The starting design is an 89-residue helical minibinder, modelled against a bacterial YdhG-like domain-containing protein. All structures and effects described here are predictions from a structural model, plausible but untested by experiment.

Target sequence: MAAKRAAKSTRDGSAEVTALLEERAHPLRKDIDQVRKIILGIDPSISEAVKWNTASFRTTEFFAAVHLRSEDHVQLVFHTGAKVKQSAQHGVELDDPDGLCRWLAKDRCLVTLAAVTRQRKALESLVRQWIRQLE

Starting binder sequence: QSREDFERFRRLRRQAKRIMDQYEDPLEALQNPEFRRLFEQAANLLKKLDPEMHRRVRSAYDSFGEAGEIALQMAMDRMEDFEERYGRQ

Structure prediction before any mutation:
Amino acid sequence: MAAKRAAKSTRDGSAEVTALLEERAHPLRKDIDQVRKIILGIDPSISEAVKWNTASFRTTEFFAAVHLRSEDHVQLVFHTGAKVKQSAQHGVELDDPDGLCRWLAKDRCLVTLAAVTRQRKALESLVRQWIRQLE
Amino acid sequence: QSREDFERFRRLRRQAKRIMDQYEDPLEALQNPEFRRLFEQAANLLKKLDPEMHRRVRSAYDSFGEAGEIALQMAMDRMEDFEERYGRQ
């Protein structure tokens, strides 16, 4: 029962994220929950919490936030934490063959997921690349 | 002097944060002229105290129209992180 490991995260803010999403009654709730499952499943170091009044994901620092004002497609803002110096010096580079990223700054991009199920692998690749550069 | 600039920055940032926290939607703070004035005064001091962090704050704050509510909160968080880092010195 507890063998799936997701429930054992002491850094886990999932209850607060779920409560926030319930209160918002977002039209894309199912897709957002699917994105949460995908991102949390990438690596045990990833957890979620509420930050900036939204569902946000972190390793040692936060790196992504759901843009809840997007009601047509799920959007994530990938970003760097205040303490990450490498991305401030060099920016983040992504291999993005599906063109999911729209860059807002050298260390910040808007990732749009028009079809979450079909884009699972592309999302996983982008997240892995992003968090690897934040280490 | 830098210490005087930091203490003024700290007061201005905290005042701006208190105003923003009065709004359920943080973007509504941008319509409050007192918030805008406090933010800009804090940013001007930050430019003198830490030009790199100032650039990151400007980058977030000036990104209106695209996830602007996240961008505003990011800008405020970057100011707060500078405050915490400087205060540890």

The binder docks mainly through helices 4 and 5 and the loop between them. On helix 5, Ile70, Gln73, Met74 and Asp77 gather around target Trp52. Salt bridges surround this patch: binder Asp25 and Glu69 pair with target Arg69, binder Glu66 with target Arg102, and binder Asp77 with target Lys51. From helix 4, Arg56 hydrogen-bonds to the target loop that runs from Thr80 to Val84.

This design is the first baseline. Each variant is made from the current baseline and compared with it.

## Variant 1: position 24

The replacement p.Glu24Lys leaves predicted binding essentially unchanged. Either side chain at this binder loop position only grazes target Asn53, which probably explains why reversing the charge matters so little.

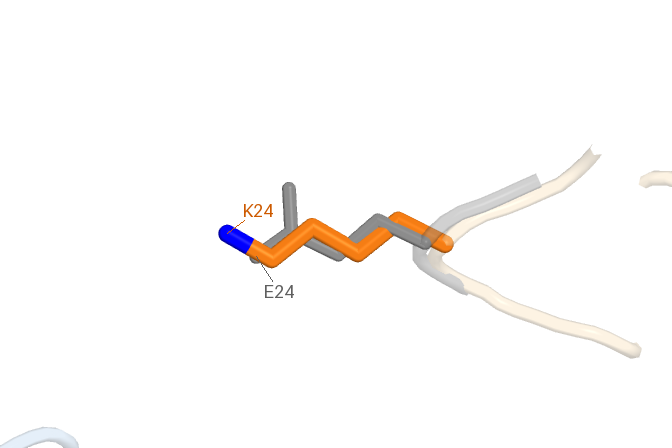
Close-up of p.Glu24Lys, with the old side chain gray and the new one orange; target residues, otherwise blue, are too distant to appear. Here and below, any dashes link polar atoms that lie close in one sampled model; the discussion ignores those that don't recur across predictions.

## Variant 2: position 81

With p.Asp81Tyr, predicted affinity rises. The aspartate on helix 5 rests against target Ala82, whereas tyrosine reaches target Lys83 too, plausibly because a ring covers more of the loop. Binder Arg56 also gains contacts with target Ala82, Val84 and Ala88. This variant becomes the baseline.

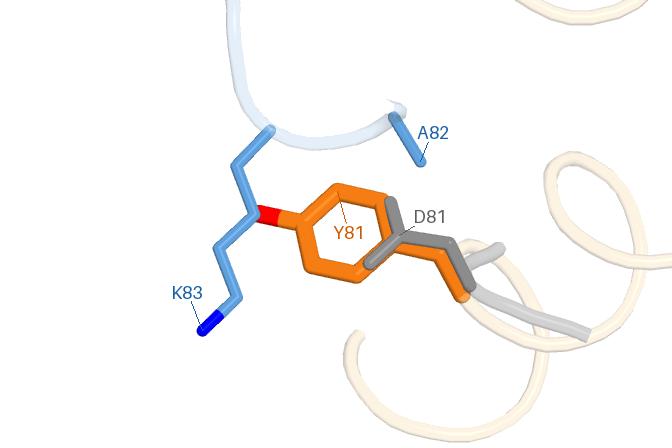
p.Asp81Tyr beside target Ala82 and Lys83.

## Variant 3: positions 60 and 63

Combining p.Ala60Thr and p.Ser63Met on helix 4 gives a large predicted loss. Position 60 stays marginal, while methionine trades the serine's hydrogen bond to target Arg108 for packing against target Leu104. Binder Arg56 also loses part of its hold on the target loop. The added bulk may shift the helix, but neither replacement can be singled out.

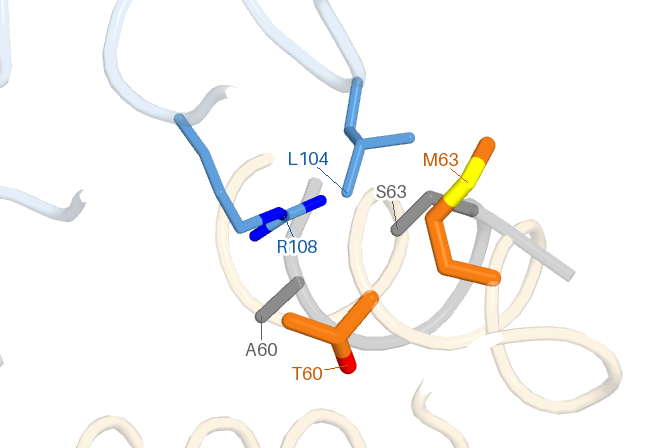
p.Ser63Met and p.Ala60Thr with target Leu104 and Arg108.

## Variant 4: positions 27 and 70

Predicted binding is weaker with p.Leu27Tyr and p.Ile70Tyr. Binder Tyr27, on helix 2, finds no lasting contact. Binder Tyr70 keeps the isoleucine's partners, target Trp52 and Val77, adds target Thr54 and His67, and hydrogen-bonds to the backbone of target Val66 and Leu68. Meanwhile binder Arg56 loses hydrogen bonds, so accommodating the ring may carry a cost elsewhere.

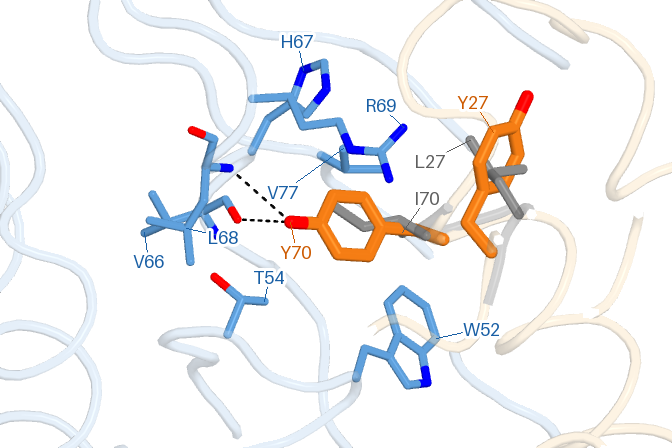
p.Ile70Tyr and p.Leu27Tyr with target residues including Trp52, His67, Arg69 and Val77.

## Variant 5: positions 56 and 63

Together, p.Arg56Glu and p.Ser63Gly leave predicted affinity about level. Glutamate gives up the arginine's hydrogen bonds to the target loop and lies against target Val84 and Gln89, near the like charge of target Asp107. Glycine loses the bond to target Arg108. New contacts from binder Glu52, Met53 and Arg78 may compensate. The baseline stays.

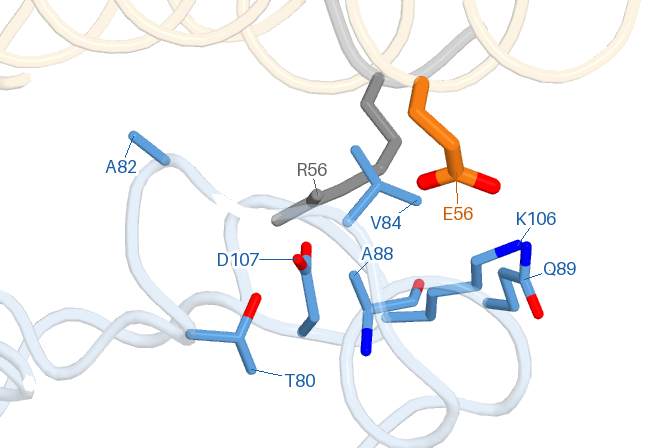
p.Arg56Glu with target residues including Val84, Gln89 and Asp107.

## Variant 6: positions 69 and 78

The pair p.Glu69Arg and p.Arg78Tyr makes the modelled interaction much weaker. Target Arg69 loses its salt bridges to both binder Glu69 and binder Asp25, a likely cost. Binder Tyr78 still touches target Ala82 but lacks the arginine's bond to the backbone of target Thr80, which may also contribute.

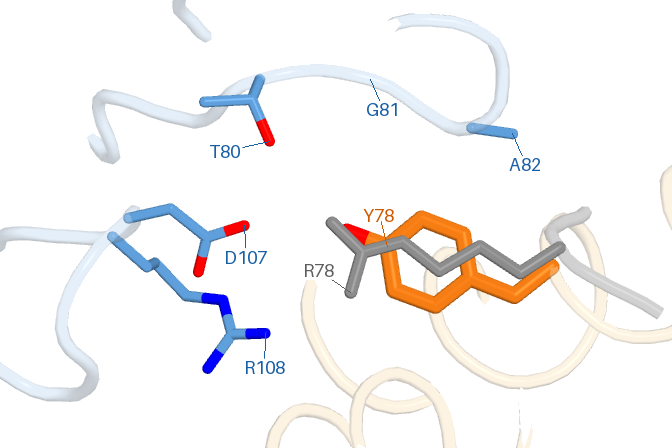
p.Arg78Tyr with target Thr80, Gly81, Ala82, Asp107 and Arg108.

## Variant 7: positions 60 and 86

Introducing p.Ala60Pro and p.Tyr86Phe brings a predicted gain. Like alanine, the proline only brushes target Arg108, and position 86 on helix 5 has no consistent contact before or after. Binder Glu52 and Arg56 settle against target Val84 while hydrogen bonds elsewhere come and go. The contacts do not clearly explain the gain. Both replacements join the baseline.

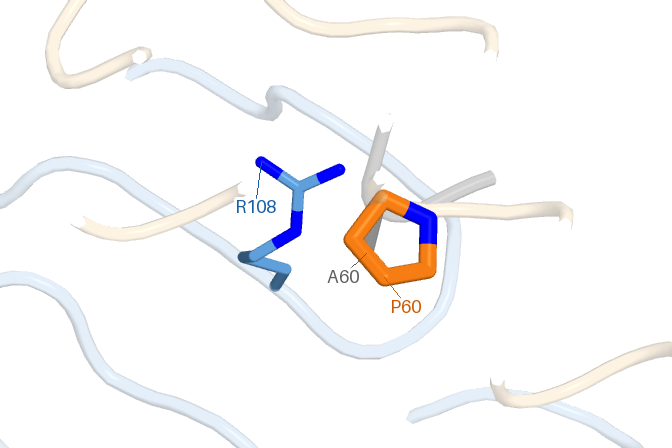
p.Ala60Pro near target Arg108.

## Variant 8: positions 73 and 81

Predicted affinity falls sharply with p.Gln73Glu and p.Tyr81Asp. Binder Glu73 still lies against target Trp52 but loses the hydrogen bonds to that residue's backbone and to target Asn53. Unlike an amide, a carboxylate cannot donate such bonds. Binder Asp81 gives up the ring packing gained in variant 2, so both replacements plausibly contribute.

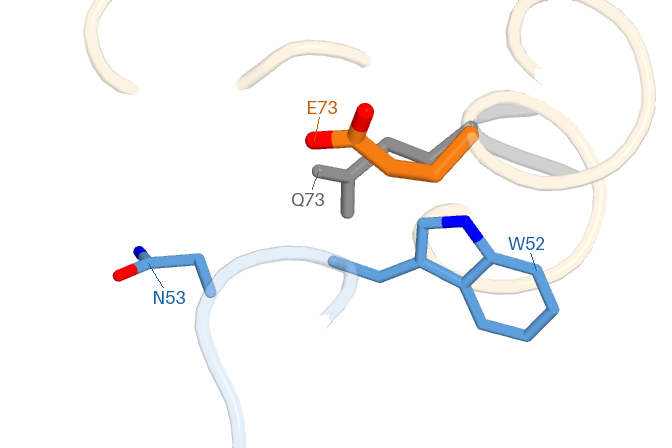
p.Gln73Glu beside target Trp52 and Asn53.

## Variant 9: positions 70 and 78

With p.Ile70Ser and p.Arg78Lys, predicted binding is far weaker. Serine still meets target Trp52 but no longer target His67, and a small polar group probably fills this hydrophobic site poorly. Lysine moves a backbone hydrogen bond from target Gly81 to Thr80 and puts its charge near target Arg108, another possible penalty.

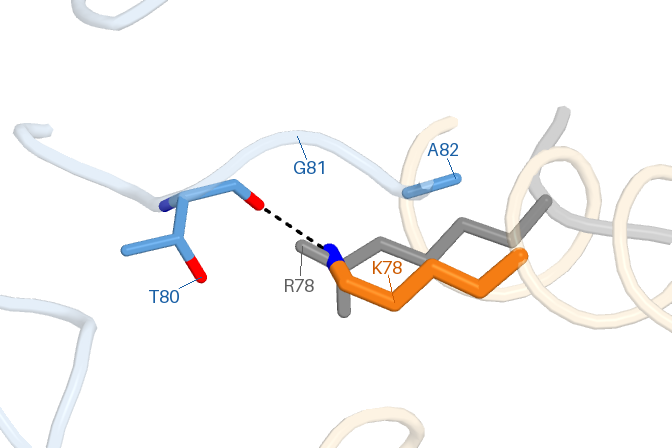
p.Arg78Lys with target Thr80, Gly81 and Ala82.

## Variant 10: positions 27 and 53

The replacements p.Leu27Ile and p.Met53Tyr produce a predicted loss. Both previously marginal positions gain contact: isoleucine with target Arg69, and tyrosine with target Val84 and the Ala82 backbone. However, binder Arg58 and Arg78 now approach target Arg108, and binder Glu52 and Glu66 lose packing. These indirect costs may outweigh the new contacts.

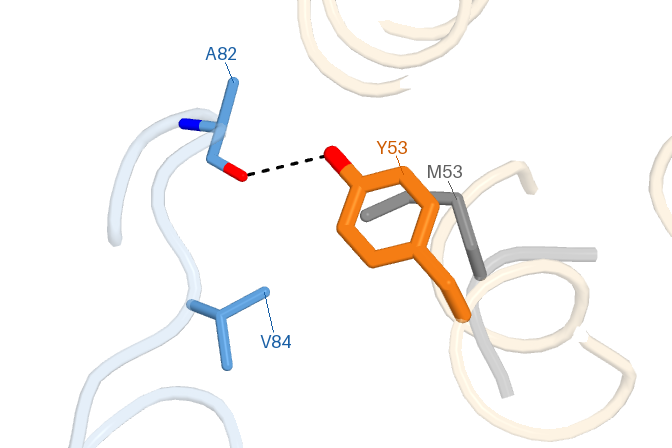
p.Met53Tyr with target Ala82 and Val84, the old binder overlaid on the new pose.

## Variant 11: positions 69 and 74

Pairing p.Glu69Arg with p.Met74Ala causes a large predicted loss. The binder cannot be placed reliably, so only the old contacts offer clues. Binder Glu69 pairs with target Arg69, and binder Met74 fits against target Trp52, His79 and Arg108. The variant presumably sacrifices both a charge pair and central packing.

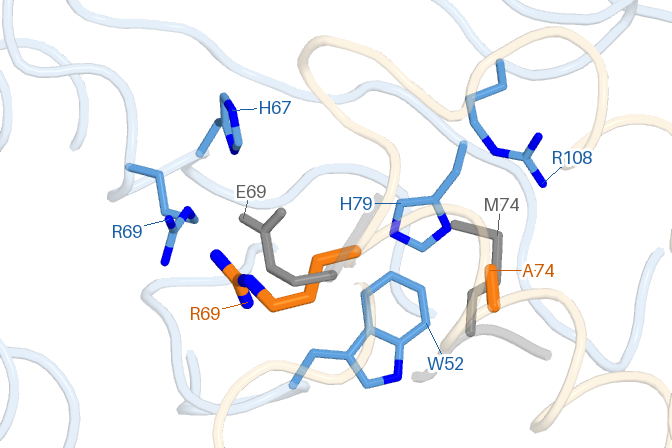
p.Glu69Arg and p.Met74Ala with target Trp52, His67, Arg69, His79 and Arg108.

## Variant 12: position 67

The modelled interaction gets weaker with p.Ala67Leu alone. In the loop before helix 5, alanine sits against target His67, while leucine reaches target Val77 and Leu104 instead. Binder Arg78 also comes near target Arg108. The larger side chain may disturb how the binder seats, despite finding hydrophobic partners.

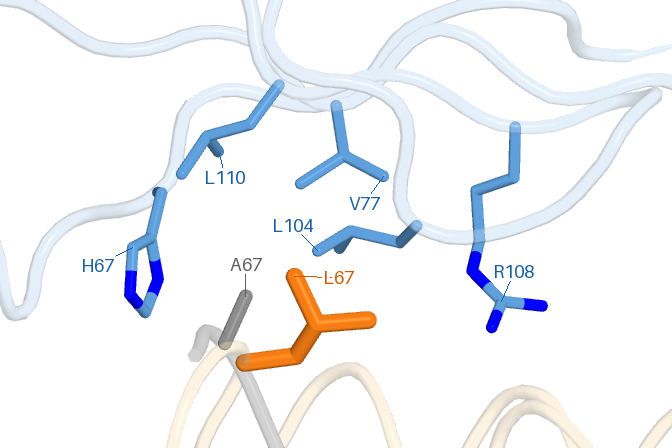
p.Ala67Leu with target residues including His67, Val77 and Leu104.

## Variant 13: positions 56 and 66

When p.Arg56Glu accompanies p.Glu66Pro, predicted affinity falls. Binder position 56 loses its bonds to the target loop backbone, and its salt bridge with target Asp107 becomes a meeting of like charges. Proline keeps contact with target Leu110 but cannot pair with target Arg102. Either lost salt bridge could matter.

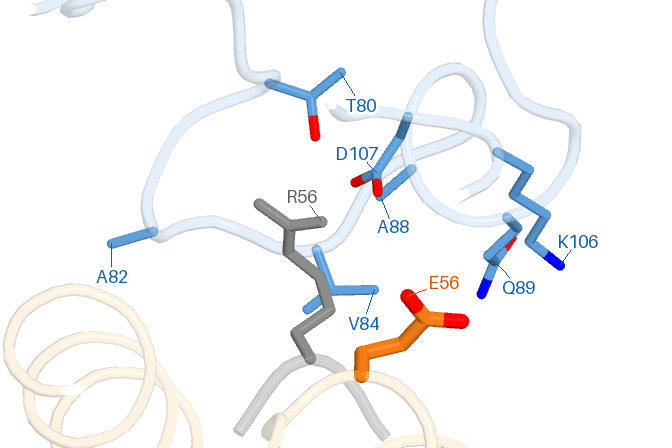
p.Arg56Glu with target residues including Ala82, Val84 and Asp107.

## Variant 14: position 52

On its own, p.Glu52Trp weakens predicted binding. The tryptophan on helix 4 lies against target Val84 and Gln89 but lacks the glutamate's hydrogen bond to the latter. Binder Arg56 loses its bonds to the backbone of target Gly81, Ala82 and Lys83, suggesting that the bulky ring disrupts the fit nearby.

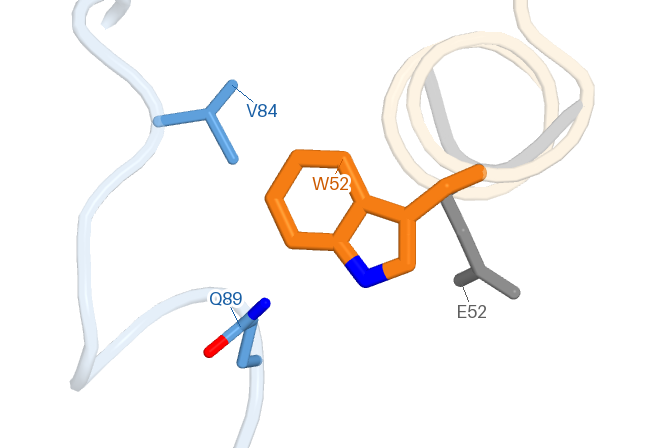
p.Glu52Trp with target Val84 and Gln89, the old binder overlaid on the new pose.

## Variant 15: positions 56 and 69

A large predicted loss follows p.Arg56Glu with p.Glu69Arg. Binder Glu56 keeps contact with target Val84 but none of the arginine's polar bonds. At binder position 69, the hydrogen bond to target His67 disappears, and the new arginine faces target Arg69, probably turning attraction into repulsion.

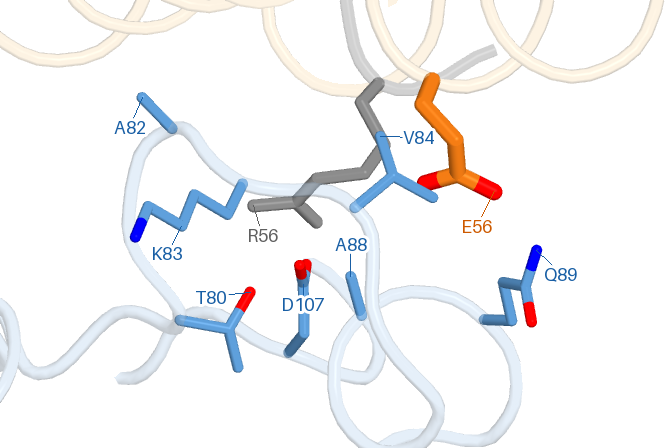
p.Arg56Glu with target residues including Ala82, Lys83, Val84 and Asp107.

## Variant 16: position 66

The single replacement p.Glu66Arg makes predicted binding much weaker. The glutamate pairs with target Arg102 and leans on target Leu110. Arginine loses both contacts and sets a positive charge beside target Arg102. With no second replacement involved, this is the clearest sign that complementary charge matters here.

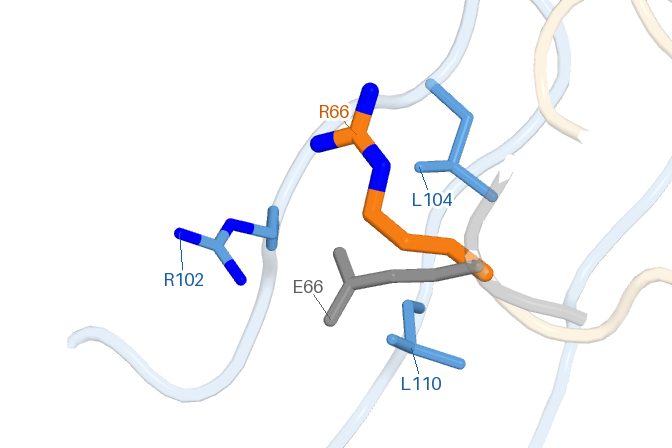
p.Glu66Arg with target Arg102, Leu104 and Leu110.

## Variant 17: positions 53 and 74

The modelled interaction gets stronger with p.Met53Ser and p.Met74Leu. Serine gives up only glancing contacts. Leucine stays on target Trp52 and exchanges target His79 and Arg108 for Gly81, while binder Arg78 takes over from Arg56 in pairing with target Asp107. The less flexible leucine may fit better, though its effect is not isolated. Both replacements enter the baseline.

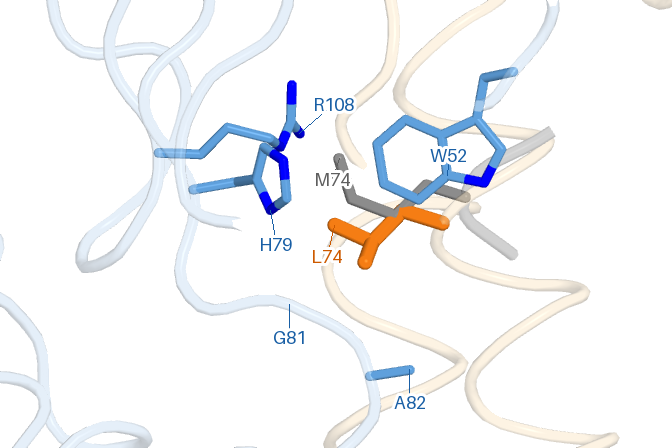
p.Met74Leu with target residues including Trp52, His79, Gly81 and Arg108.

## Variant 18: position 81

Predicted affinity holds about steady with p.Tyr81Phe. Phenylalanine covers target Ala82 and Lys83 as tyrosine does, and also touches target Val84. This suggests that the ring matters more than the hydroxyl. The baseline keeps tyrosine.

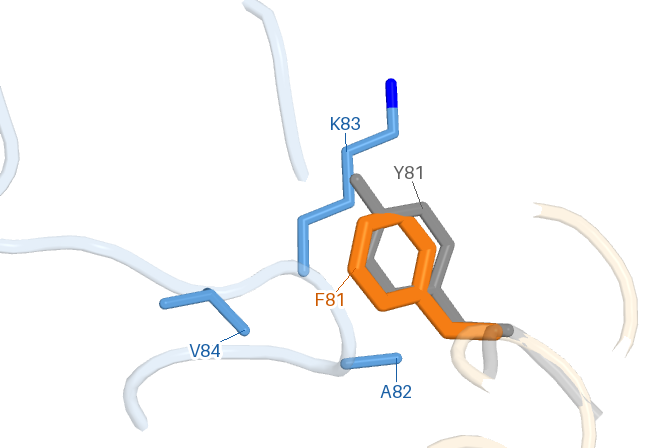
p.Tyr81Phe beside target Ala82, Lys83 and Val84.

## Variant 19: positions 56 and 81

With p.Arg56Glu and p.Tyr81Glu, predicted binding is weaker. Binder position 56 lets go of target Gly81, Ala82 and Val84, and binder Ser63 loses its bond to target Arg108. Binder Glu81 still meets target Ala82 and Lys83, but probably offers a poorer packing surface than a ring.

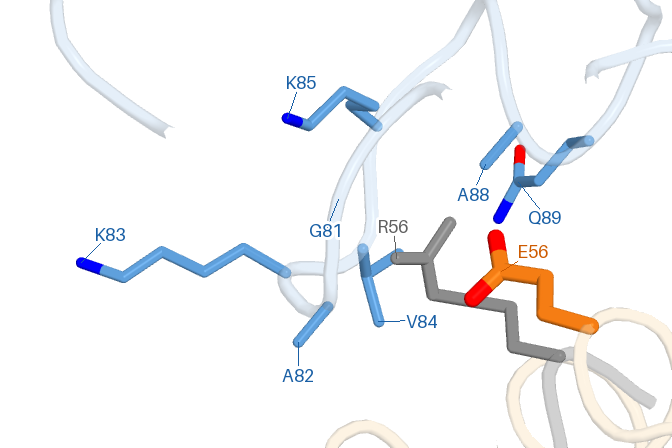
p.Arg56Glu with target residues including Gly81, Ala82, Val84, Ala88 and Gln89.

## The resulting design

The best design overall is variant 17, which carries p.Met53Ser, p.Ala60Pro, p.Met74Leu, p.Asp81Tyr and p.Tyr86Phe. Its predicted binding is far stronger than that of the starting design, and its interface is modelled with confidence.

Final binder sequence: QSREDFERFRRLRRQAKRIMDQYEDPLEALQNPEFRRLFEQAANLLKKLDPESHRRVRSPYDSFGEAGEIALQLAMDRMEYFEERFGRQ

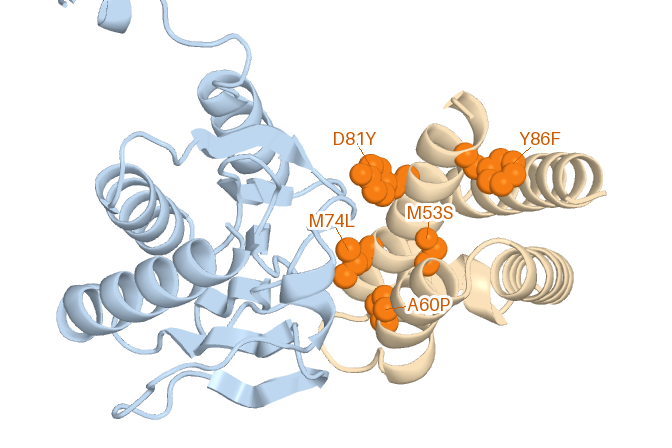
The whole final complex, with the target pale blue, the binder pale orange and side chains that differ from the start as orange spheres.

The predictions favor a binder whose helix 5 surrounds target Trp52, with medium-sized aliphatic side chains at 70 and 74 and a neutral amide at 73. An aromatic ring at binder position 81 is favored over target Ala82 and Lys83. Acidic residues should face the target's basic ones, notably binder Glu66 opposite target Arg102 and binder Glu69 opposite target Arg69. Binder Asp25 and Asp77 follow the same pattern, though neither is varied.

Binder Arg56 and Arg78 hold the backbone of the target loop, although one variant loses Arg56 without a net predicted cost. The preferences at 56, 69, 70, 73, 74 and 78 rest on paired replacements and are less certain than those at 66 and 81.

The predictions disfavor arginine at binder positions 66 and 69, small side chains in the patch around target Trp52, and extra bulk at binder positions 52 and 67, and perhaps 63 and 70. A larger side chain often finds new contacts while unsettling existing ones, so each replacement is best judged across the whole interface.